Student: Which surface of the target does this nanobody cover?

Tutor: The target is a ComGF family competence protein from Bacillus, and the nanobody lies across a patch of its strands, the adjoining loops and one side of a helix. The structures and outcomes here all come from computation, and none has been checked by experiment.

Student: Here is the target: MVYMFIAGTAVSMFHLFLSPAVNEDDIRPEEWTITAEQMLKECKEAEDIKVKNNGRVLELKNSLGDAVRYEPYRTLIRKRVNSKGHMPMLQHVKRVKFRLEDHHVIFDVIGLNGKKYRAAFPIYHSG

And the starting nanobody: EVQLVESGGGVVQPGGSLRLSCVASRILDSSMVIAWYRQTPGNQRDWLATISGIGIPAYADSVKGRFTVSRDNAKNTVYLQMNSLRPEDTALYYCRDVFNSYWGQGTLVTVSS

Co-folded model of the target and the binder:
């Protein structure tokens, strides 16, 4: 099924009609894509990258000197800047694991429904 | 476990071009993220480029603008196009699925007059 910015009425009627009800425990594919793309961009631009809290937190320093954190909060992964704010990035998360390996950040997620998601982000600057 | 075989290395003059191939043992899909590395004797492997499962590339500063990574899922192959080659690009080149601990034998690139 292709997501698009068709007038939301027409596309939704037949696809929603024929599709099973959205599982409220599912991580939405578009949220996964947006989150991974945001992390990729920030890892590319980061001056420093650290994994903290036994792999549960990704912390990076951007070009402005801000500390950007991706961390679990209840069933969310949220982004915070300089320990402030609450920017939900991904919902329906059961577990998150970050690790640094061979010039990449490895990002592993288990959704509330048990599905697994993985991404890898190159590290441009030595950490 | 996915195995990747590097090929396309050879001898080329400075300023020349070469295209390396990385052929996977199974169908490439969006779950695989492929990275290229190179290694000179006595040194650690250096990261060069990564291509995501959906085809988004990233490059190390040392090769940006000269090297291009691409993927052709129909051929189960990732390519590294190397242009404007310099003697310091002489190395053994490896490709790897970043989620996998497998390292192939690599393909040797020699840039010399």
């Amino acid at each position: 099924m292709v997501y698009m910015f068709i007038a939301g009425t027409a596309v939704s009627m037949f696809h929603l009609f024929l599709s099973p009800a959205v599982n409220e425990d599912d991580i939405r594919p578009e949220e996964w894509t947006i989150t991974a793309e945001q992390m990729l961009k920030e890892c590319k631009e980061a001056e420093d990258i650290k994994v903290k809290n036994n792999g549960r937190v990704l912390e990076l320093k951007n070009s402005l000197g801000d500390a950007v954190r991706y961390e679990p909060y209840r069933t969310l992964i949220r982004k915070r800047v300089n320990s402030k704010g609450h920017m939900p990035m991904l919902q329906h998360v059961k577990r998150v694991k970050f690790r640094l390996e061979d010039h990449h950040v490895i990002f592993d997620v288990i959704g509330l429904n048990g599905k697994k998601y993985r991404a890898a982000f190159p590290i441009y600057h030595s950490g | 476990e996915v195995q990747l075989v590097e090929s396309g290395g050879g001898v080329v003059q400075p300023g020349g071009s070469l295209r390396l191939s990385c052929v996977a043992s199974r169908i490439l899909d969006s779950s695989m993220v492929i990275a290229w590395y190179r290694q000179t004797p006595g040194n650690q492997r250096d990261w060069l480029a990564t291509i995501s499962g959906i085809g988004i590339p990233a490059y190390a500063d040392s090769v940006k603008g000269r090297f291009t990574v691409s993927r052709d899922n129909a051929k189960n192959t990732v390519y590294l196009q190397m242009n404007s080659l310099r003697p310091e690009d002489t190395a053994l080149y490896y490709c790897r699925d970043v989620f996998n601990s497998y390292w192939g034998q690599g393909t040797l690139v020699t840039v010399s007059s």

Numbering each chain sequentially, with no antibody scheme, where do they touch?

Tutor: In the binder's framework, Y37 hydrogen-bonds to the backbone of target D102, and W47 rests on target H103 and P122. In CDR2, T50 hydrogen-bonds to target H104, both T50 and A58 touch target P122, and the Y59 backbone bonds to target Y124. In CDR3, R96 forms salt bridges with target E101 and D102, V98 meets target H104, and F99 lies against target I106, R118, A119 and A120.

Student: What happens with Y59V and F99L in the binder?

Tutor: Predicted affinity is much higher, and this design becomes the current lead. V59 keeps the backbone hydrogen bond to target Y124, which needs no aromatic ring. L99 covers the same patch as the phenylalanine and adds a backbone hydrogen bond to target R118, while binder Y37 gains a hydrogen bond to target D102. The smaller leucine may let the loop settle closer, but the two edits cannot be credited separately.

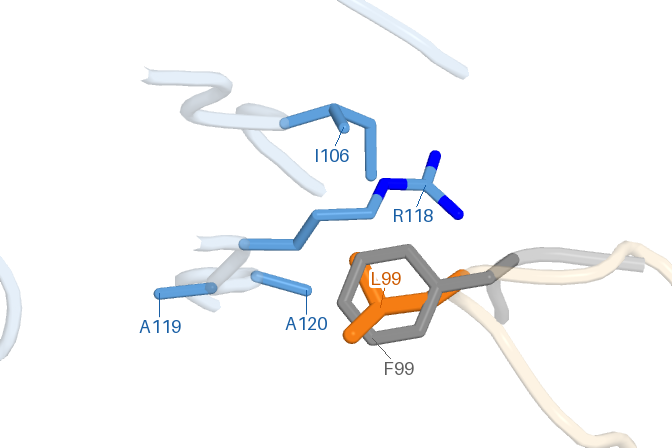
F99L beside target I106, R118, A119 and A120, with the old side chain gray, the new one orange and target residues blue. Dashes in these pictures mark polar contacts in a single prediction; the description keeps to bonds found in a majority of the models.

Student: How about adding A35I and R96V?

Tutor: That design is disfavored by the calculation. In CDR1, I35 presses against target H104, which alanine only grazes, but V96 loses the salt bridge to target E101. The binder also shifts: its S30 and V33 gain contacts around target K116 and R118, while its W47, T50 and I54 lose packing against target H103, P122 and E37, respectively. The gains apparently fail to cover the losses, and the lead stays.

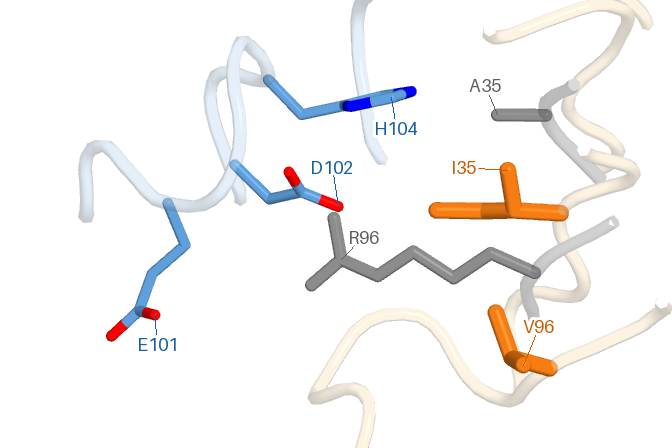
R96V and A35I with target E101, D102 and H104.

Student: What do T50R and L99V do?

Tutor: They are predicted to be strongly deleterious. The binder can no longer be placed reliably, so there are no new contacts to read. In the lead, T50 sits against target H104 and P122, where a long, charged arginine may not fit. Valine may also be too short for the patch around target I106 that L99 covers.

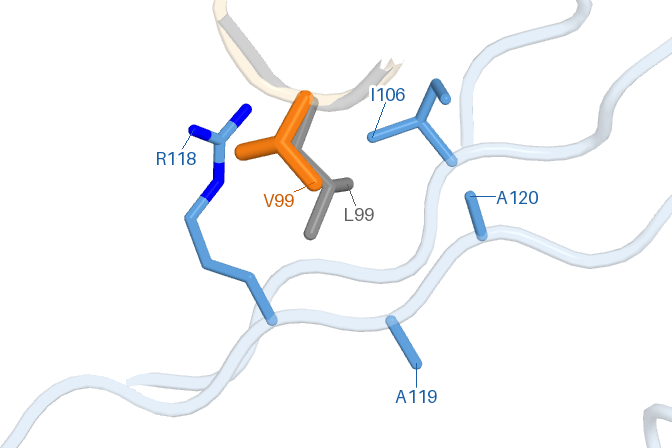
L99V laid onto the earlier design's pose, with target I106, R118, A119 and A120.

Student: And R96N with V98I?

Tutor: Predicted affinity is much lower, and the binding arrangement is uncertain. Asparagine lacks the charge that pairs binder R96 with target E101, and isoleucine adds bulk where V98 already meets target H104 and A120. Either could be responsible, and neither is kept.

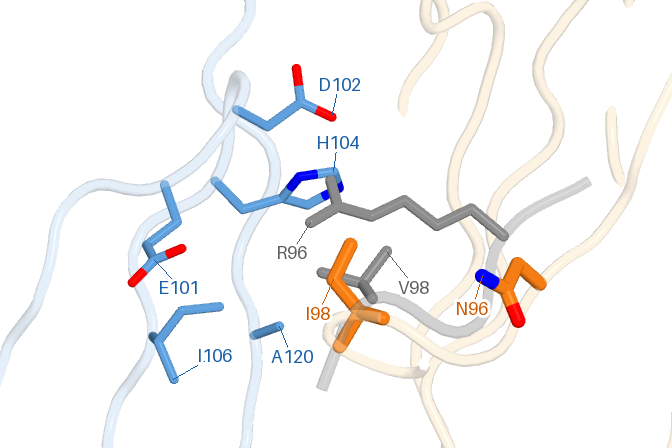
V98I and R96N near target E101, D102, H104, I106 and A120.

Student: How does a design with T50F and N100D fare?

Tutor: It is favored by the calculation, so both edits join the current lead. F50 gives up threonine's hydrogen bond to target H104, but its ring spreads over target H104, A120, F121 and P122. In CDR3, D100 forms a salt bridge with target R118, which asparagine hardly reaches. Binder W47 gains a hydrogen bond to target H104, while Y37 loses one to target D102 and A58 parts from target K44. Broader packing and the new charge pair are both plausible contributors.

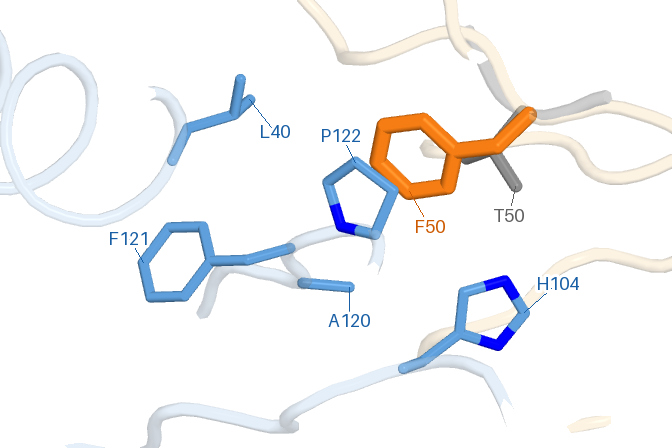
T50F among target L40, H104, A120, F121 and P122.

Student: What about V59S and R96T on that lead?

Tutor: The pair is computed to be highly unfavorable, with no dependable model of the complex. Threonine cannot replace the salt bridge from R96 to target E101. Serine could in principle keep V59's backbone bond to target Y124, though it may support the local strand less well. Both edits are dropped.

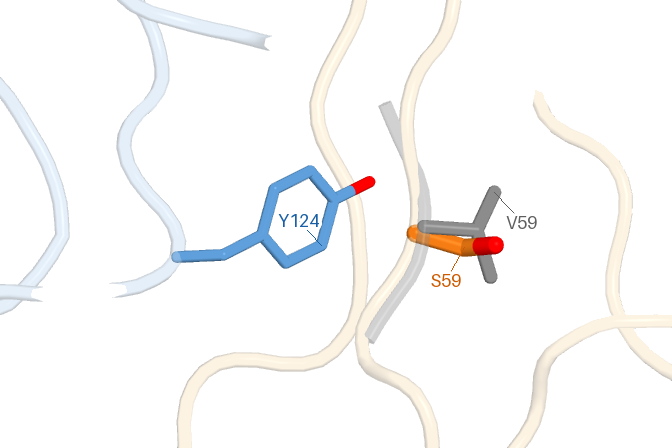
V59S superimposed on the earlier design's pose, beside target Y124.

Student: Suppose the edits are F50Y and I56Y?

Tutor: That design is strongly disfavored by the calculation, and its position on the target is unresolved. Tyrosine adds a hydroxyl to a ring already nestled against target H104, A120, F121 and P122, and burying such a group without a partner can be costly. In CDR2, I56 touches target L40, where a larger ring might cause crowding.

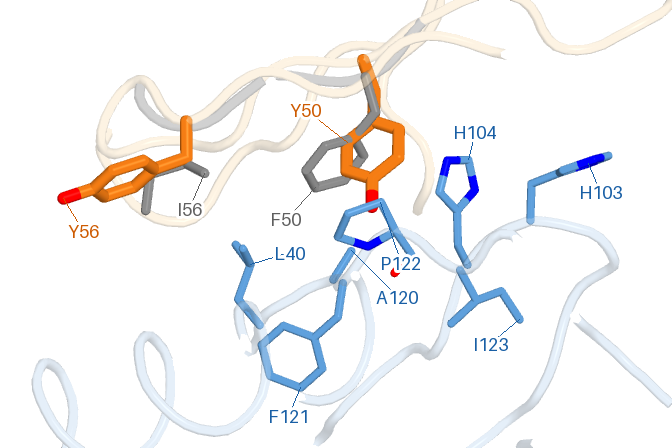
F50Y and I56Y laid onto the earlier design's pose, with target residues including L40, H104, F121 and P122.

Student: What comes of A58L and L99I?

Tutor: Predicted affinity falls a long way, and no trustworthy complex emerges. The small binder A58 fits against target P122 and Y124, perhaps leaving no room for leucine. Isoleucine moves the branch point of residue 99 next to the backbone, which might disturb its hydrogen bond to target R118. The lead is unchanged.

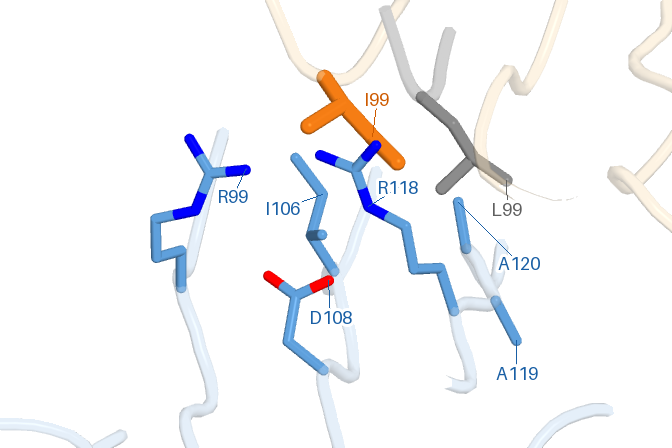
Binder L99I with target R99, I106, D108, R118, A119 and A120.

Student: And P57F together with V59L?

Tutor: These are predicted to be very deleterious, leaving the binder's placement in doubt. Both original residues hydrogen-bond through their backbones, P57 to target K44 and V59 to target Y124. Proline restricts the backbone and valine suits an extended chain, so replacing them may loosen the shape that presents those bonds.

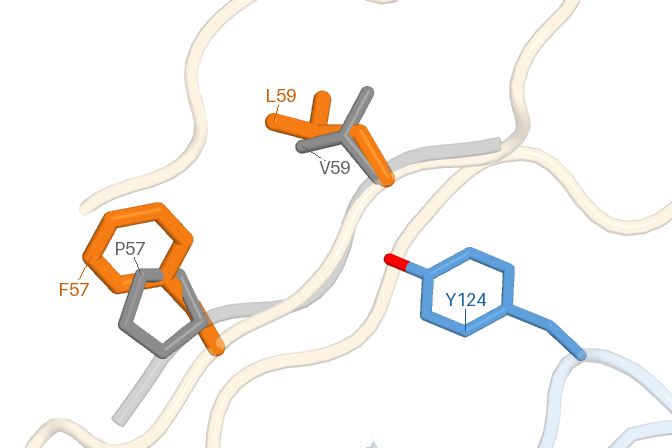
V59L and P57F overlaid on the earlier design's pose, with target Y124.

Student: What does R96N do alone?

Tutor: It is computed to be strongly unfavorable. The salt bridge to target E101 disappears, N96 finds no lasting partner, and binder W47 loses its hydrogen bond to target H104. With the edit isolated, the cost belongs to this position, probably because arginine supplies both the reach and the charge for that acidic loop.

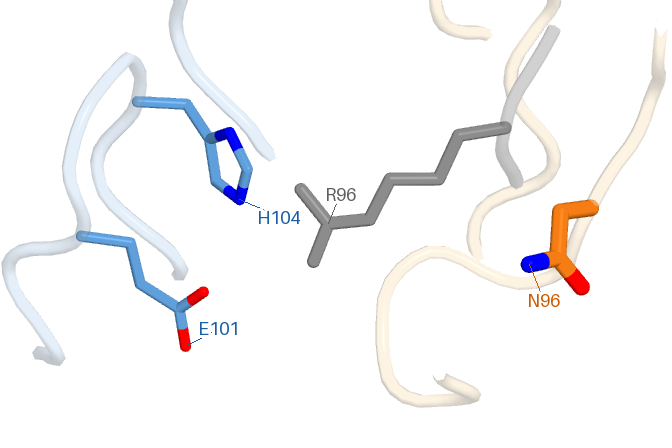
R96N beside target E101 and H104.

Student: And L99I alone?

Tutor: Predicted affinity is lower, so leucine stays. I99 still lies against target I106, R118, A119 and A120, but its backbone hydrogen bond goes to the target's R99 instead of R118. The two side chains are isomers, which suggests that shape matters here beyond size and hydrophobicity. The loss is smaller than with A58L included, so that edit probably carries its own cost.

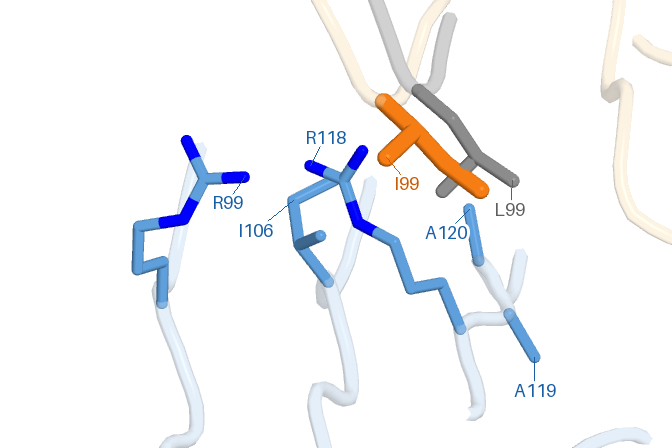
Binder L99I among target R99, I106, R118, A119 and A120.

Student: How does I56S turn out?

Tutor: It is predicted to be beneficial and enters the current lead. The binder trades isoleucine's contact with target L40 for a serine hydrogen bond to target K44. Binder I54 also gains packing against target A36, and A58 regains it against target K44. A small polar residue seems to suit the lysine and may let CDR2 sit more snugly along the helix.

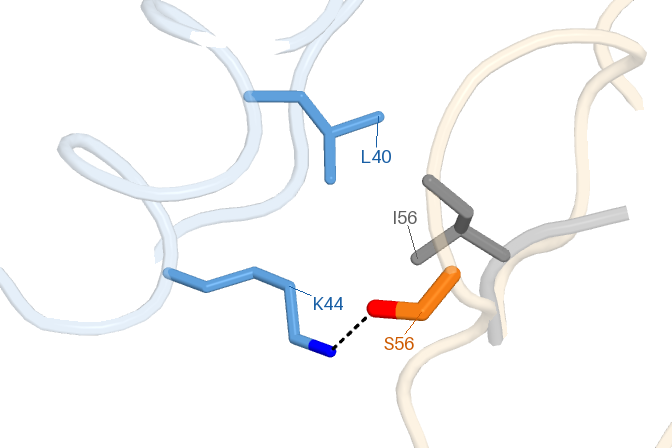
I56S with target L40 and K44.

Student: What is the effect of F50W on that design?

Tutor: The calculation disfavors it heavily and yields no reliable binding mode. In the current lead, F50 is surrounded by target L40, H104, A120, F121 and P122. Tryptophan is aromatic too, but its double ring is probably too large for that space.

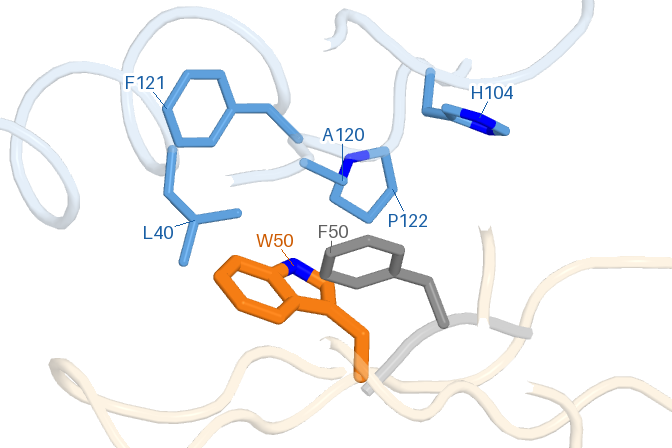
F50W among target L40, H104, A120, F121 and P122.

Student: What does R96N do now that S56 is present?

Tutor: Predicted affinity is lower, though the drop is less severe than before. N96 again loses the salt bridge to target E101 and makes no stable contact, while binder L99 gains packing against target I106 and loses it against A120. These contacts don't explain the milder penalty. Arginine is retained.

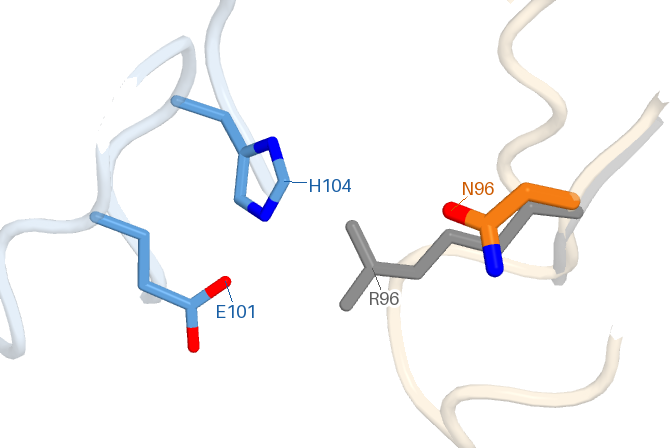
R96N with target E101 and H104.

Student: How about F50L and S52E?

Tutor: Together they are computed to be very unfavorable, and the complex is poorly defined. Leucine is hydrophobic but lacks the flat face that F50 offers to target H104 and its neighbors. In CDR2, S52 only brushes target L40, and glutamate would bring a charge near that nonpolar side chain. The penalty could come from either edit.

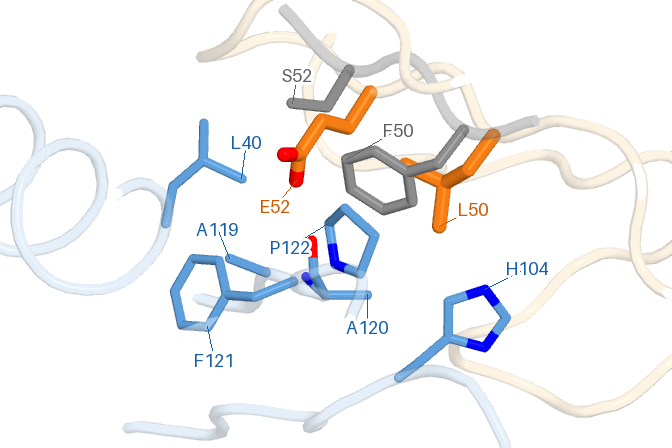
F50L and S52E near target L40, H104, A119, A120, F121 and P122.

Student: And V33I with F50H?

Tutor: Predicted affinity is far lower, with no convincing placement of the binder. Histidine keeps a ring at position 50, but a smaller, more polar one that may suit this largely nonpolar patch poorly. In CDR1, V33 already touches target A120, so isoleucine could crowd it. Neither edit is adopted.

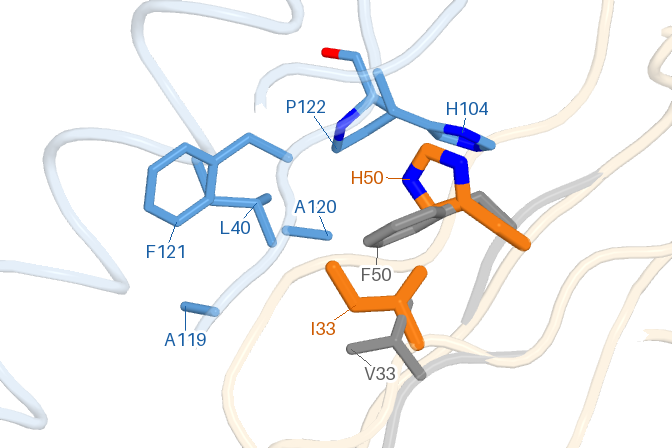
F50H and V33I laid onto the earlier design's pose, with target L40, H104, A119, A120, F121 and P122.

Student: Which design is best overall?

Tutor: The one carrying T50F, I56S, Y59V, F99L and N100D. Its predicted affinity is much higher than the starting design's, and its interface is modelled with confidence.

Its sequence is: EVQLVESGGGVVQPGGSLRLSCVASRILDSSMVIAWYRQTPGNQRDWLAFISGIGSPAVADSVKGRFTVSRDNAKNTVYLQMNSLRPEDTALYYCRDVLDSYWGQGTLVTVSS

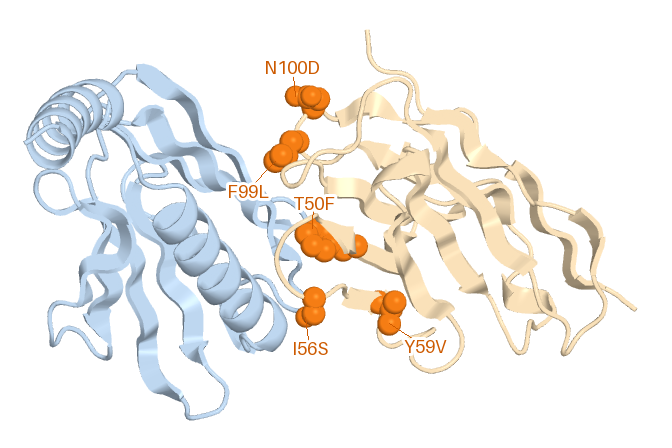
The whole final complex, with the target pale blue, the binder pale orange and side chains that differ from the start as orange spheres.

Student: So what does this target want from a binder?

Tutor: The predictions favor a closely fitted hydrophobic center. That means phenylalanine at binder position 50, against target L40, H104 and A120 to P122, and leucine at 99, along target R118 to A120. Around it they favor complementary polar groups: arginine at 96 for target E101, serine at 56 for target K44, and aspartate at 100 for target R118, although that edit is never isolated. Binder W47 and the backbones of P57 and V59 supply further hydrogen bonds.

The single edits argue against tryptophan at 50, isoleucine at 99 and giving up the arginine at 96. With less certainty, because the edits come in pairs, the predictions also disfavor arginine, tyrosine, histidine or leucine in place of the lead's residue at 50, and added bulk along binder positions 56 to 59.